# Variants of a minibinder against D,D-heptose 1,7-bisphosphate phosphatase

The target was D,D-heptose 1,7-bisphosphate phosphatase.

Target sequence: MINIENKRVLFCDLDGTLIKTVSKAVFPKDVTDFQIRKDVLDKVKDLGCFTHLAIVTNQAGIPKFVNKEDFVAKLCCIAKFIEKYCSVNVKAVWCSSSDSNHPCRKPNPGMLEDLYEEYYDPMSKSMMMMIGDASGKPGCFSDSDLKCAENFGIDYMDVEDFVML

Starting binder sequence: MKKQINDHLEMVWEKEGDRIEIFGIYKDEEYDATLRVINTNTEYIMSVSGDSVPKEIIDLIIDNIFVVLDEN

A model of the two together, with the target as the first chain:
């Protein structure tokens, strides 16, 4: 079993893990609503062991289908909200490549490697874990989060198992 | 309810039972940004409006959203 109490850094997928698409809440002209997963944030806060959280997300729709500046504003809001709510230092990165060979595109571990080298080295990888919804479970269409964590060399937990701890 | 934070930032909120809706409305000569949070016992719903808004402004608005949440 994973030793949660030893963990200090939590790498998180964004879509389906930290946020969900809302069913239609109408704001007159302004936009795209998203729901922050309160259950996930409450679990991070309740465990109390994490000092850092890193959002790592594949965003192949930028810039063709998703405006980059709108996405960055959204990401900054989510990151700051998590910092305040969970009392953790947050970093966020995305990969806009649709090329499965690109180092940053999960399951390739490039985003995690870059964050580690810049911010977390020399912390032991045994003090790190990842959560996501692309876990290769029955009913999942992808295992890219699980494989990304394996390729980087850290523990992984499906987000639905994480919130049940 | 309303509170002017500085020359550029106004906080507006309404609480109804366990639900609070908070707007942070920021405007200066360069930027026009609005953040909205709905907080309930089970949800945080967030909306962001504003083109090329600097992180410093986003951080200021979020800080004040948390002041409102803490006081209500």
């Amino acid at each position: 079993m994973i030793n949660i109490e030893n963990k200090r850094v939590l790498f998180c997928d964004l879509d389906g893990t930290l946020i969900k698409t809302v069913s239609k809440a109408v704001f007159p002209k302004d936009v795209t609503d998203f729901q922050i997963r309160k259950d996930v944030l409450d679990k991070v806060k309740d465990l109390g062991c994490f000092t850092h959280l890193a959002i790592v997300t594949n965003q192949a729709g930028i810039p063709k289908f998703v405006n980059k500046e709108d996405f960055v504003a959204k990401l900054c809001c989510i990151a700051k909200f998590i910092e305040k709510y969970c009392s953790v230092n947050v970093k966020a990165v995305w990969c806009s490549s649709s090329d499965s060979n690109h180092p940053c595109r999960k399951p390739n571990p490039g985003m995690l490697e870059d964050l580690y080298e810049e911010y977390y080295d020399p912390m032991s990888k045994s003090m790190m874990m990842m959560i996501g919804d692309a876990s290769g479970k029955p009913g999942c269409f992808s295992d890219s989060d699980l494989k990304c964590a394996e390729n980087f060399g850290i523990d992984y937990m499906d987000v639905e198992d994480f919130v049940m701890l | 309810m309303k509170k002017q934070i500085n020359d550029h930032l106004e906080m507006v909120w309404e609480k109804e039972g366990d639900r609070i809706e908070i707007f942070g409305i920021y405007k200066d000569e360069e930027y026009d940004a609005t953040l909205r949070v709905i907080n309930t016992n089970t949800e945080y719903i967030m909306s962001v409006s504003g083109d090329s808004v600097p992180k410093e402004i986003i951080d200021l608005i979020i800080d004040n959203i948390f002041v409102v949440l803490d006081e209500n």

All structures and changes in binding described here were predicted by computation, and none was measured.

1. The first variant combined R36M with E43Y and was a far poorer predicted binder than the starting design. Binder R36 had formed a salt bridge with target D33, whereas E43 only grazed target Q35 and K38. The variant could not be placed reliably on the target. Methionine cannot maintain a salt bridge, which may have mattered, but the substitutions were not tested separately.

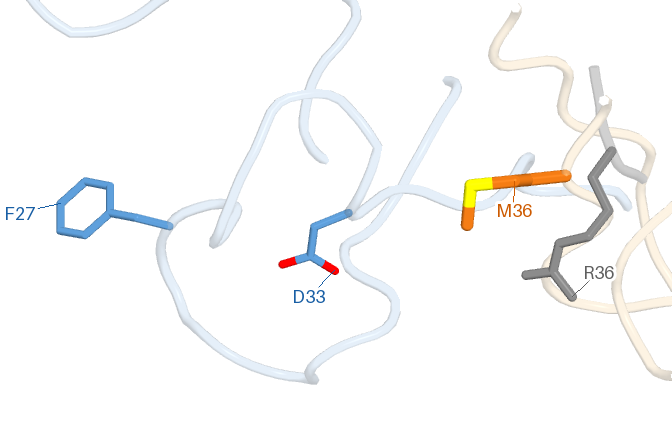
R36M beside target F27 and D33, with the old side chain in gray, the new one in orange and target residues in blue. Only one of the repeated predictions is pictured each time, with dashes for its possible hydrogen bonds; the text counts only contacts that most of the models share.

2. With I45W and V48M, the binder outperformed the starting design in silico, and both substitutions were carried forward. W45 packed against target V22, F34 and Q35, which isoleucine had scarcely reached, and M48 added target A73 to valine's contact with C77. Elsewhere, binder S52 gained a hydrogen bond to target D70, while the R36 salt bridge disappeared. Broader nonpolar packing plausibly outweighed that loss.

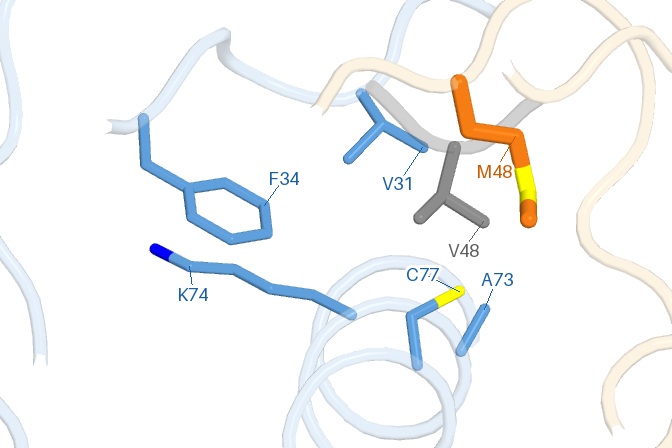
V48M with target V31, F34, A73, K74 and C77.

3. G50H together with D63V gave a much poorer predicted binder than the best design so far. Binder G50 had made no consistent contact, but D63 had formed salt bridges with target K80 and K84. No dependable binding mode emerged. Removing a negative charge beside these lysines is a likely cause, although replacing a flexible loop glycine could also have contributed.

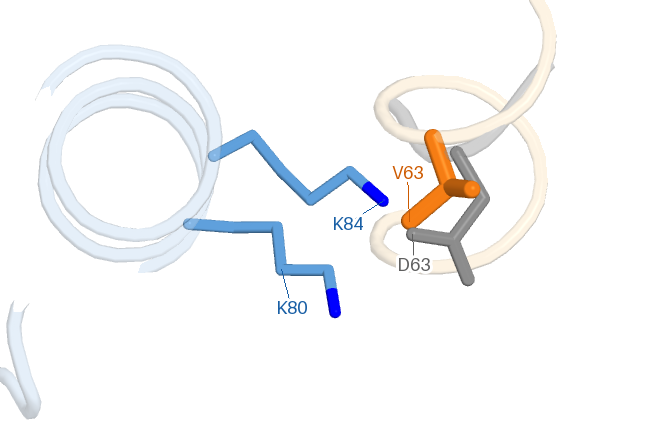
D63V with target K80 and K84, the variant superimposed on the earlier design's pose.

4. The S47H variant underperformed in silico by a wide margin. Binder S47 had rested against target D33; histidine kept that contact, hydrogen-bonded to the same residue and reached target F27. These added contacts do not explain the result.

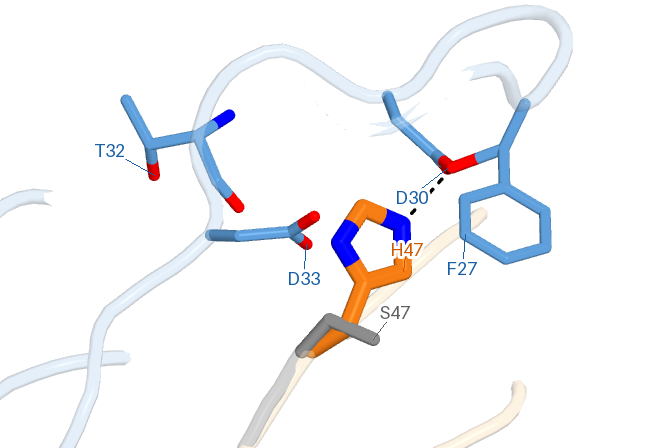
S47H with target F27, D30, T32 and D33.

5. N39K produced a better predicted binder and was retained. Neither asparagine nor lysine at this strand position contacted the target consistently, so any explanation, such as altered overall charge or better support for the binder's sheet, remains speculative.

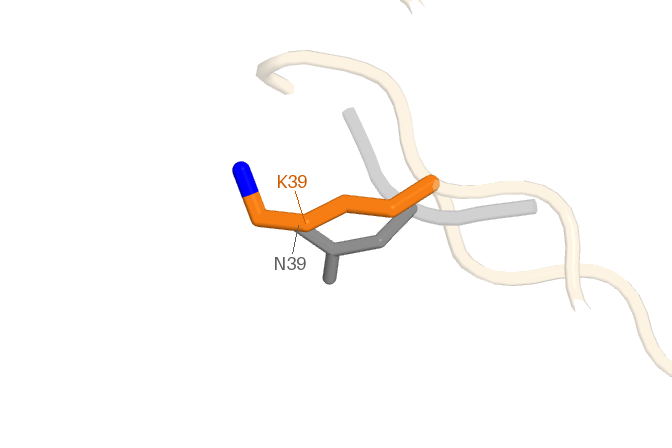
N39K, with no target residue near enough to be drawn.

6. After the substitution M46R, the design greatly underperformed the best design so far in silico. Binder M46 had paired its backbone with target F34 and set its side chain among target F34, I36, C77 and F81. With arginine, the arrangement of the complex became uncertain, probably because this nonpolar patch offers little to compensate for burying a charge.

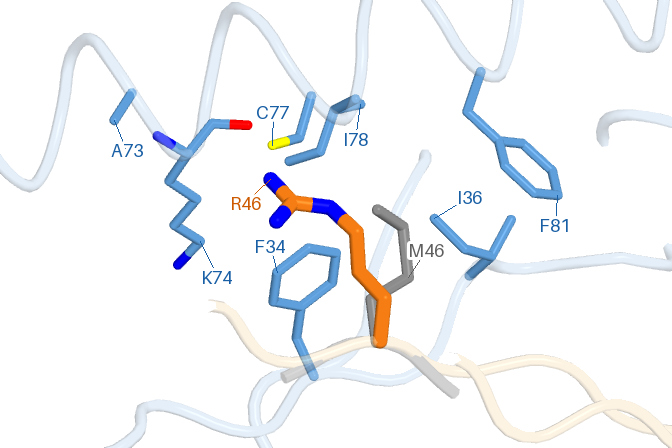
M46R, overlaid on the earlier design's pose, with target F34, I36, A73, K74, C77, I78 and F81.

7. W45I, which restored the starting residue, yielded a better predicted binder and was carried forward. The binder's tryptophan had lain against target V22 and Q35, whereas isoleucine kept only Q35. Its β-branched side chain may have suited the strand well enough to offset the smaller contact. The result also suggests that V48M supplied the gain in variant 2.

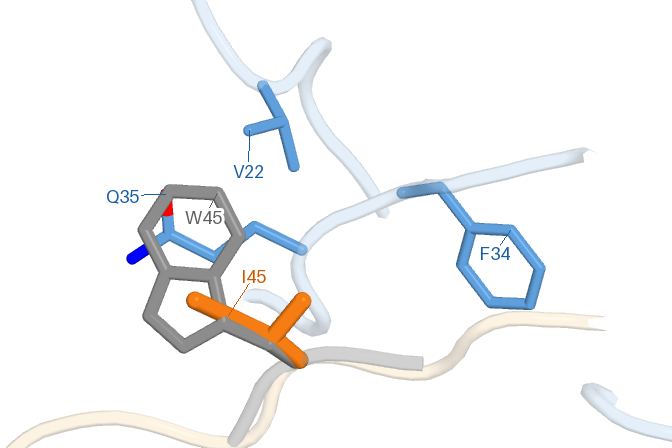
W45I with target V22, F34 and Q35.

8. The variant carrying M46F and S52G underperformed in silico. Binder F46 preserved methionine's backbone pairing and its contacts with target F34, I36, C77 and F81. G52, however, gave up serine's hydrogen bond to target D70 and its packing against E69, and binder D51 now lay near the similarly charged target D70. A loosened loop, a bulkier residue at 46, or both could account for the decline.

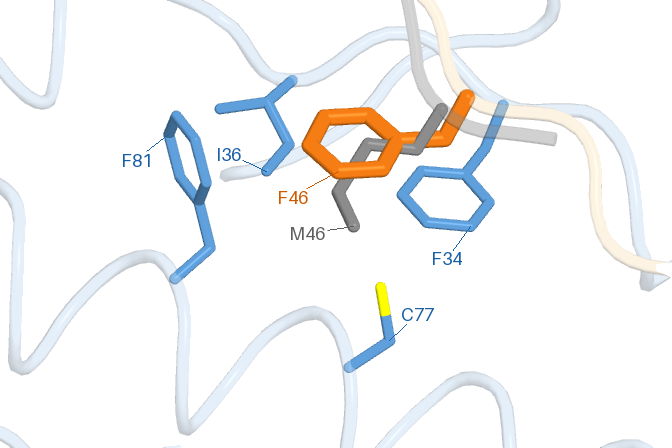
M46F with target F34, I36, C77 and F81.

9. F66S made the design a far poorer predicted binder. From the binder's helix, F66 had packed against target F81, K84 and Y85, and with serine no convincing complex was obtained. A small hydroxyl side chain presumably could not cover these aromatic rings and the hydrocarbon portion of the lysine.

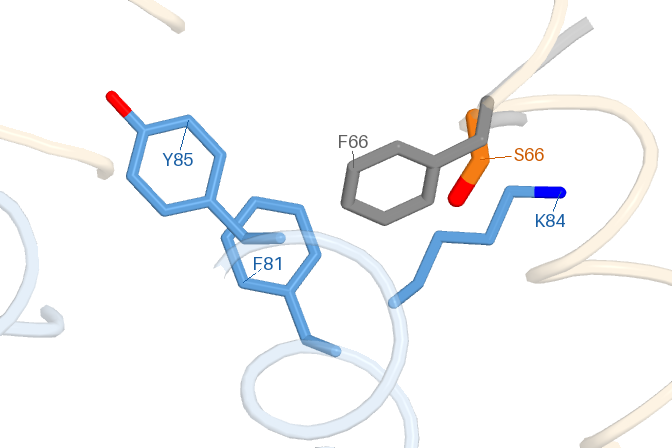
F66S with target F81, K84 and Y85.

10. Pairing Y44F with F66L resulted in a poorer predicted binder. Binder F44 kept the backbone hydrogen bond to target I36 but no longer packed against it, while L66 retained target F81 and Y85 and lost K84. The salt bridge between binder D63 and target K80 also disappeared. New contacts, including binder L69 with target F81, apparently did not compensate, though neither substitution can be blamed alone.

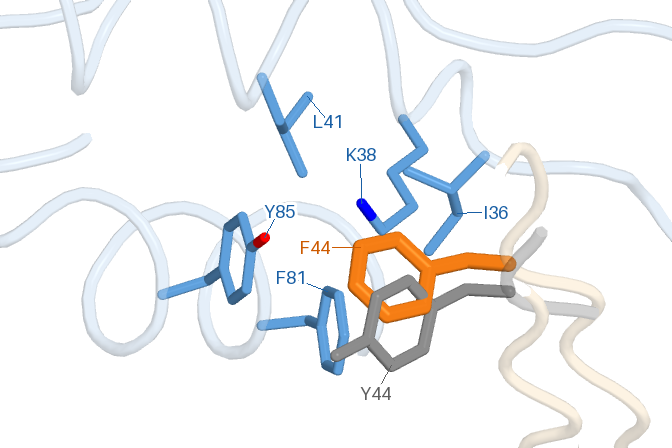
Y44F with target I36, K38, L41, F81 and Y85.

11. The I62W variant underperformed heavily in silico. I62, on the binder's helix, had lain against target K80, and the variant had no well-defined position on the target. The large indole ring may have been too bulky for the space between the binder and target helices.

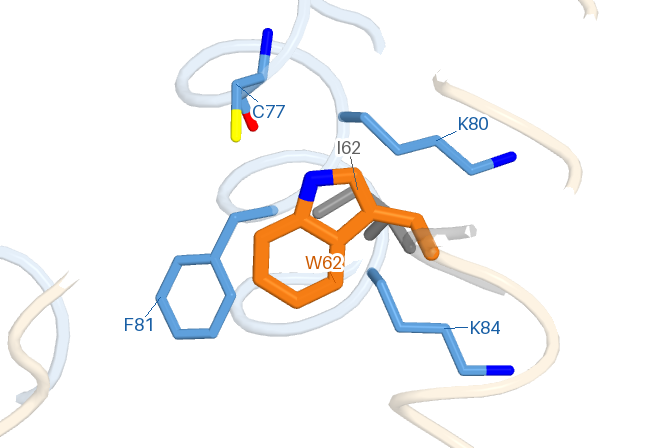
I62W with target C77, K80, F81 and K84.

12. Y44I and M46V together outperformed the best design so far in silico, and both were kept. Backbone pairing with target I36 and F34 persisted, although binder I44 lost contact with target Y85, and V46 with target C77 and F81. Meanwhile, binder M48 reached target F34, binder I62 reached target F81, and binder N41 gained a backbone hydrogen bond with target K38. Compact β-branched residues may have favored the strand and let neighboring side chains settle closer, but their separate contributions are unknown.

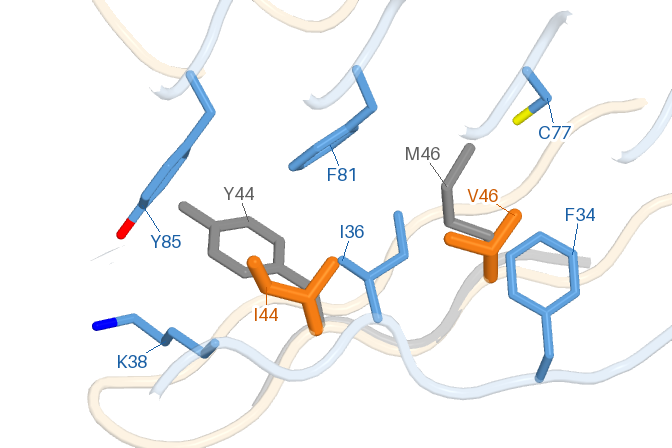
Y44I and M46V with target F34, I36, K38, C77, F81 and Y85.

13. T42E left predicted binding essentially unchanged and was not adopted. In this binder loop, threonine and glutamate alike only brushed target K38, so the new negative charge formed no salt bridge. Added packing elsewhere, against target F27 and V31, brought no evident benefit.

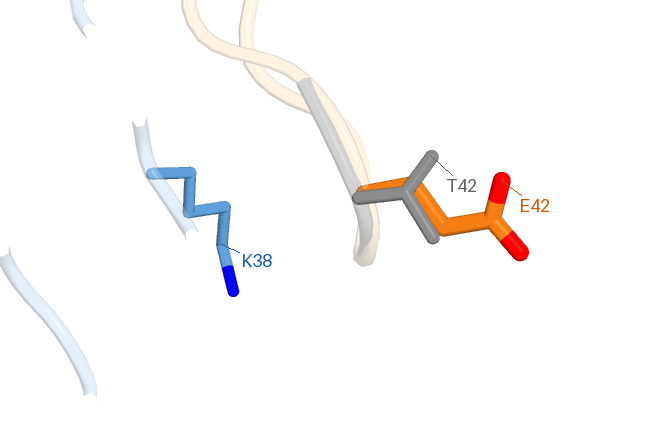
T42E with target K38.

14. Substituting T42Y and E43S in the same loop gave a poorer predicted binder. Before and after, both positions made only glancing contact with target K38, as did position 43 with target Q35. Binder I45 lost its packing against target Q35, which may have contributed, but the substituted residues' own contacts explain little.

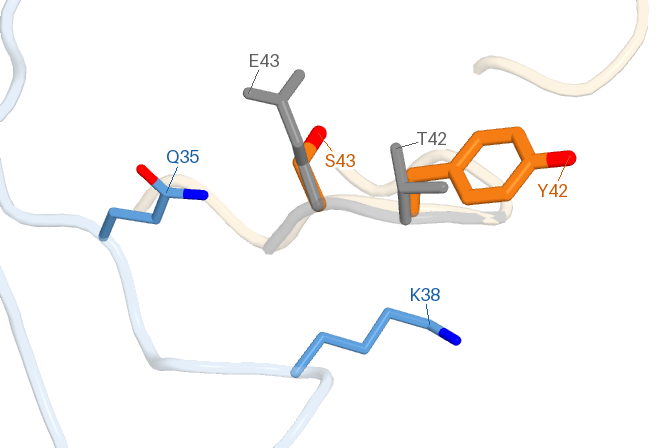
E43S and T42Y with target Q35 and K38.

15. With M48F and I58F, the binder underperformed severely in silico. Binder M48 had packed among target F34, A73, K74 and C77, whereas F48 kept only the backbone hydrogen bond to target T32. On the binder's helix, F58 retained target C77 but lost A73 and C76. Rigid rings at one or both positions probably fitted this surface less well than the aliphatic side chains.

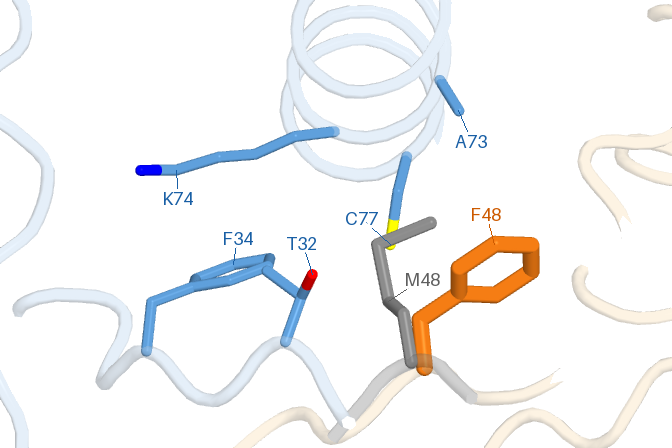
M48F with target T32, F34, A73, K74 and C77.

16. The F66Q variant was a poorer predicted binder than the best design so far. Glutamine still lay against target K84 but lost phenylalanine's contacts with target F81 and Y85. Binder L69 and I44 picked up those respective rings, apparently without making up the difference. As with serine, a polar side chain seemed ill suited to this aromatic patch.

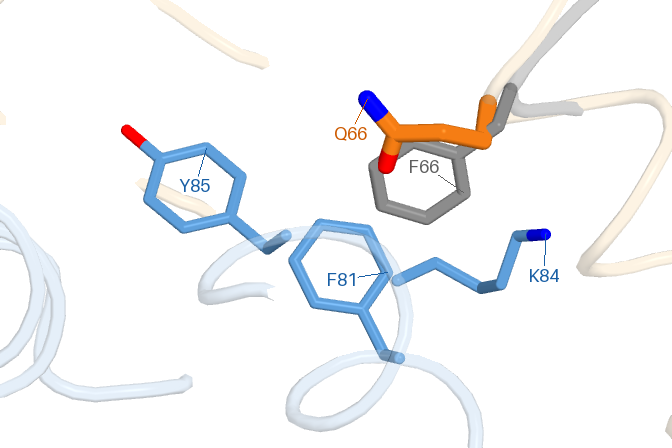
F66Q with target F81, K84 and Y85.

17. Combining M48A with I58F produced a much poorer predicted binder. Binder A48 preserved the backbone bond to target T32 but none of methionine's packing, and both F58 and binder K55 lost contact with target C76. Alanine probably left a gap. Because variant 15 also contained I58F, however, that substitution could underlie both results.

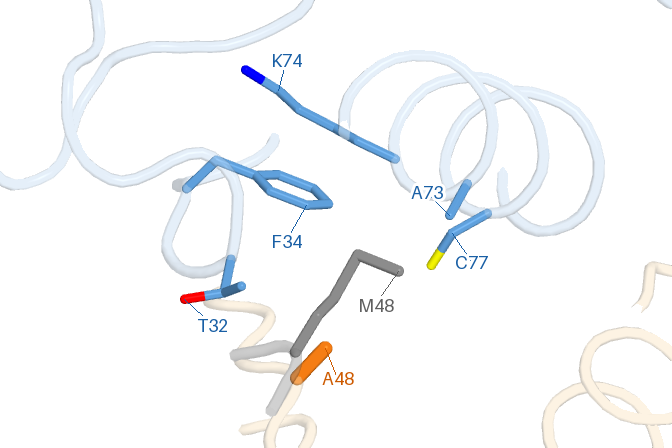
M48A with target T32, F34, A73, K74 and C77.

The best design overall was variant 12, which differed from the start by N39K, Y44I, M46V and V48M. It was a far better predicted binder than the starting design, and its interface was modelled with confidence.

Final binder sequence: MKKQINDHLEMVWEKEGDRIEIFGIYKDEEYDATLRVIKTNTEIIVSMSGDSVPKEIIDLIIDNIFVVLDEN

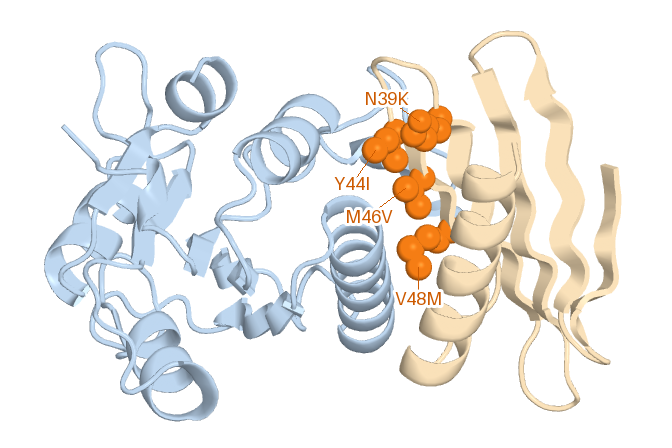
The whole final complex, with the target in pale blue, the binder in pale orange and side chains that differ from the start as orange spheres.

Against this target, the predictions favored a binder strand whose positions 44, 46 and 48 paired by their backbones with target I36, F34 and T32. The preferred combination placed compact, β-branched nonpolar residues at 44 to 46, serine at 47 beside target D33, and a flexible methionine at 48 reaching target F34, A73, K74 and C77. On the binder's helix, the favored designs carried isoleucines at 58 and 62, an aspartate at 63 facing target K80 and K84, and phenylalanine at 66 against target F81 and Y85. They also kept binder S52 hydrogen-bonded to target D70, and lysine at 39 helped without a steady contact.

The predictions argued most directly against arginine at binder position 46, histidine at 47, tryptophan at 45 or 62, and polar residues at 66. Phenylalanine at 58 and removal of the charge at 63 also appeared unfavorable, although each was tested only alongside another substitution.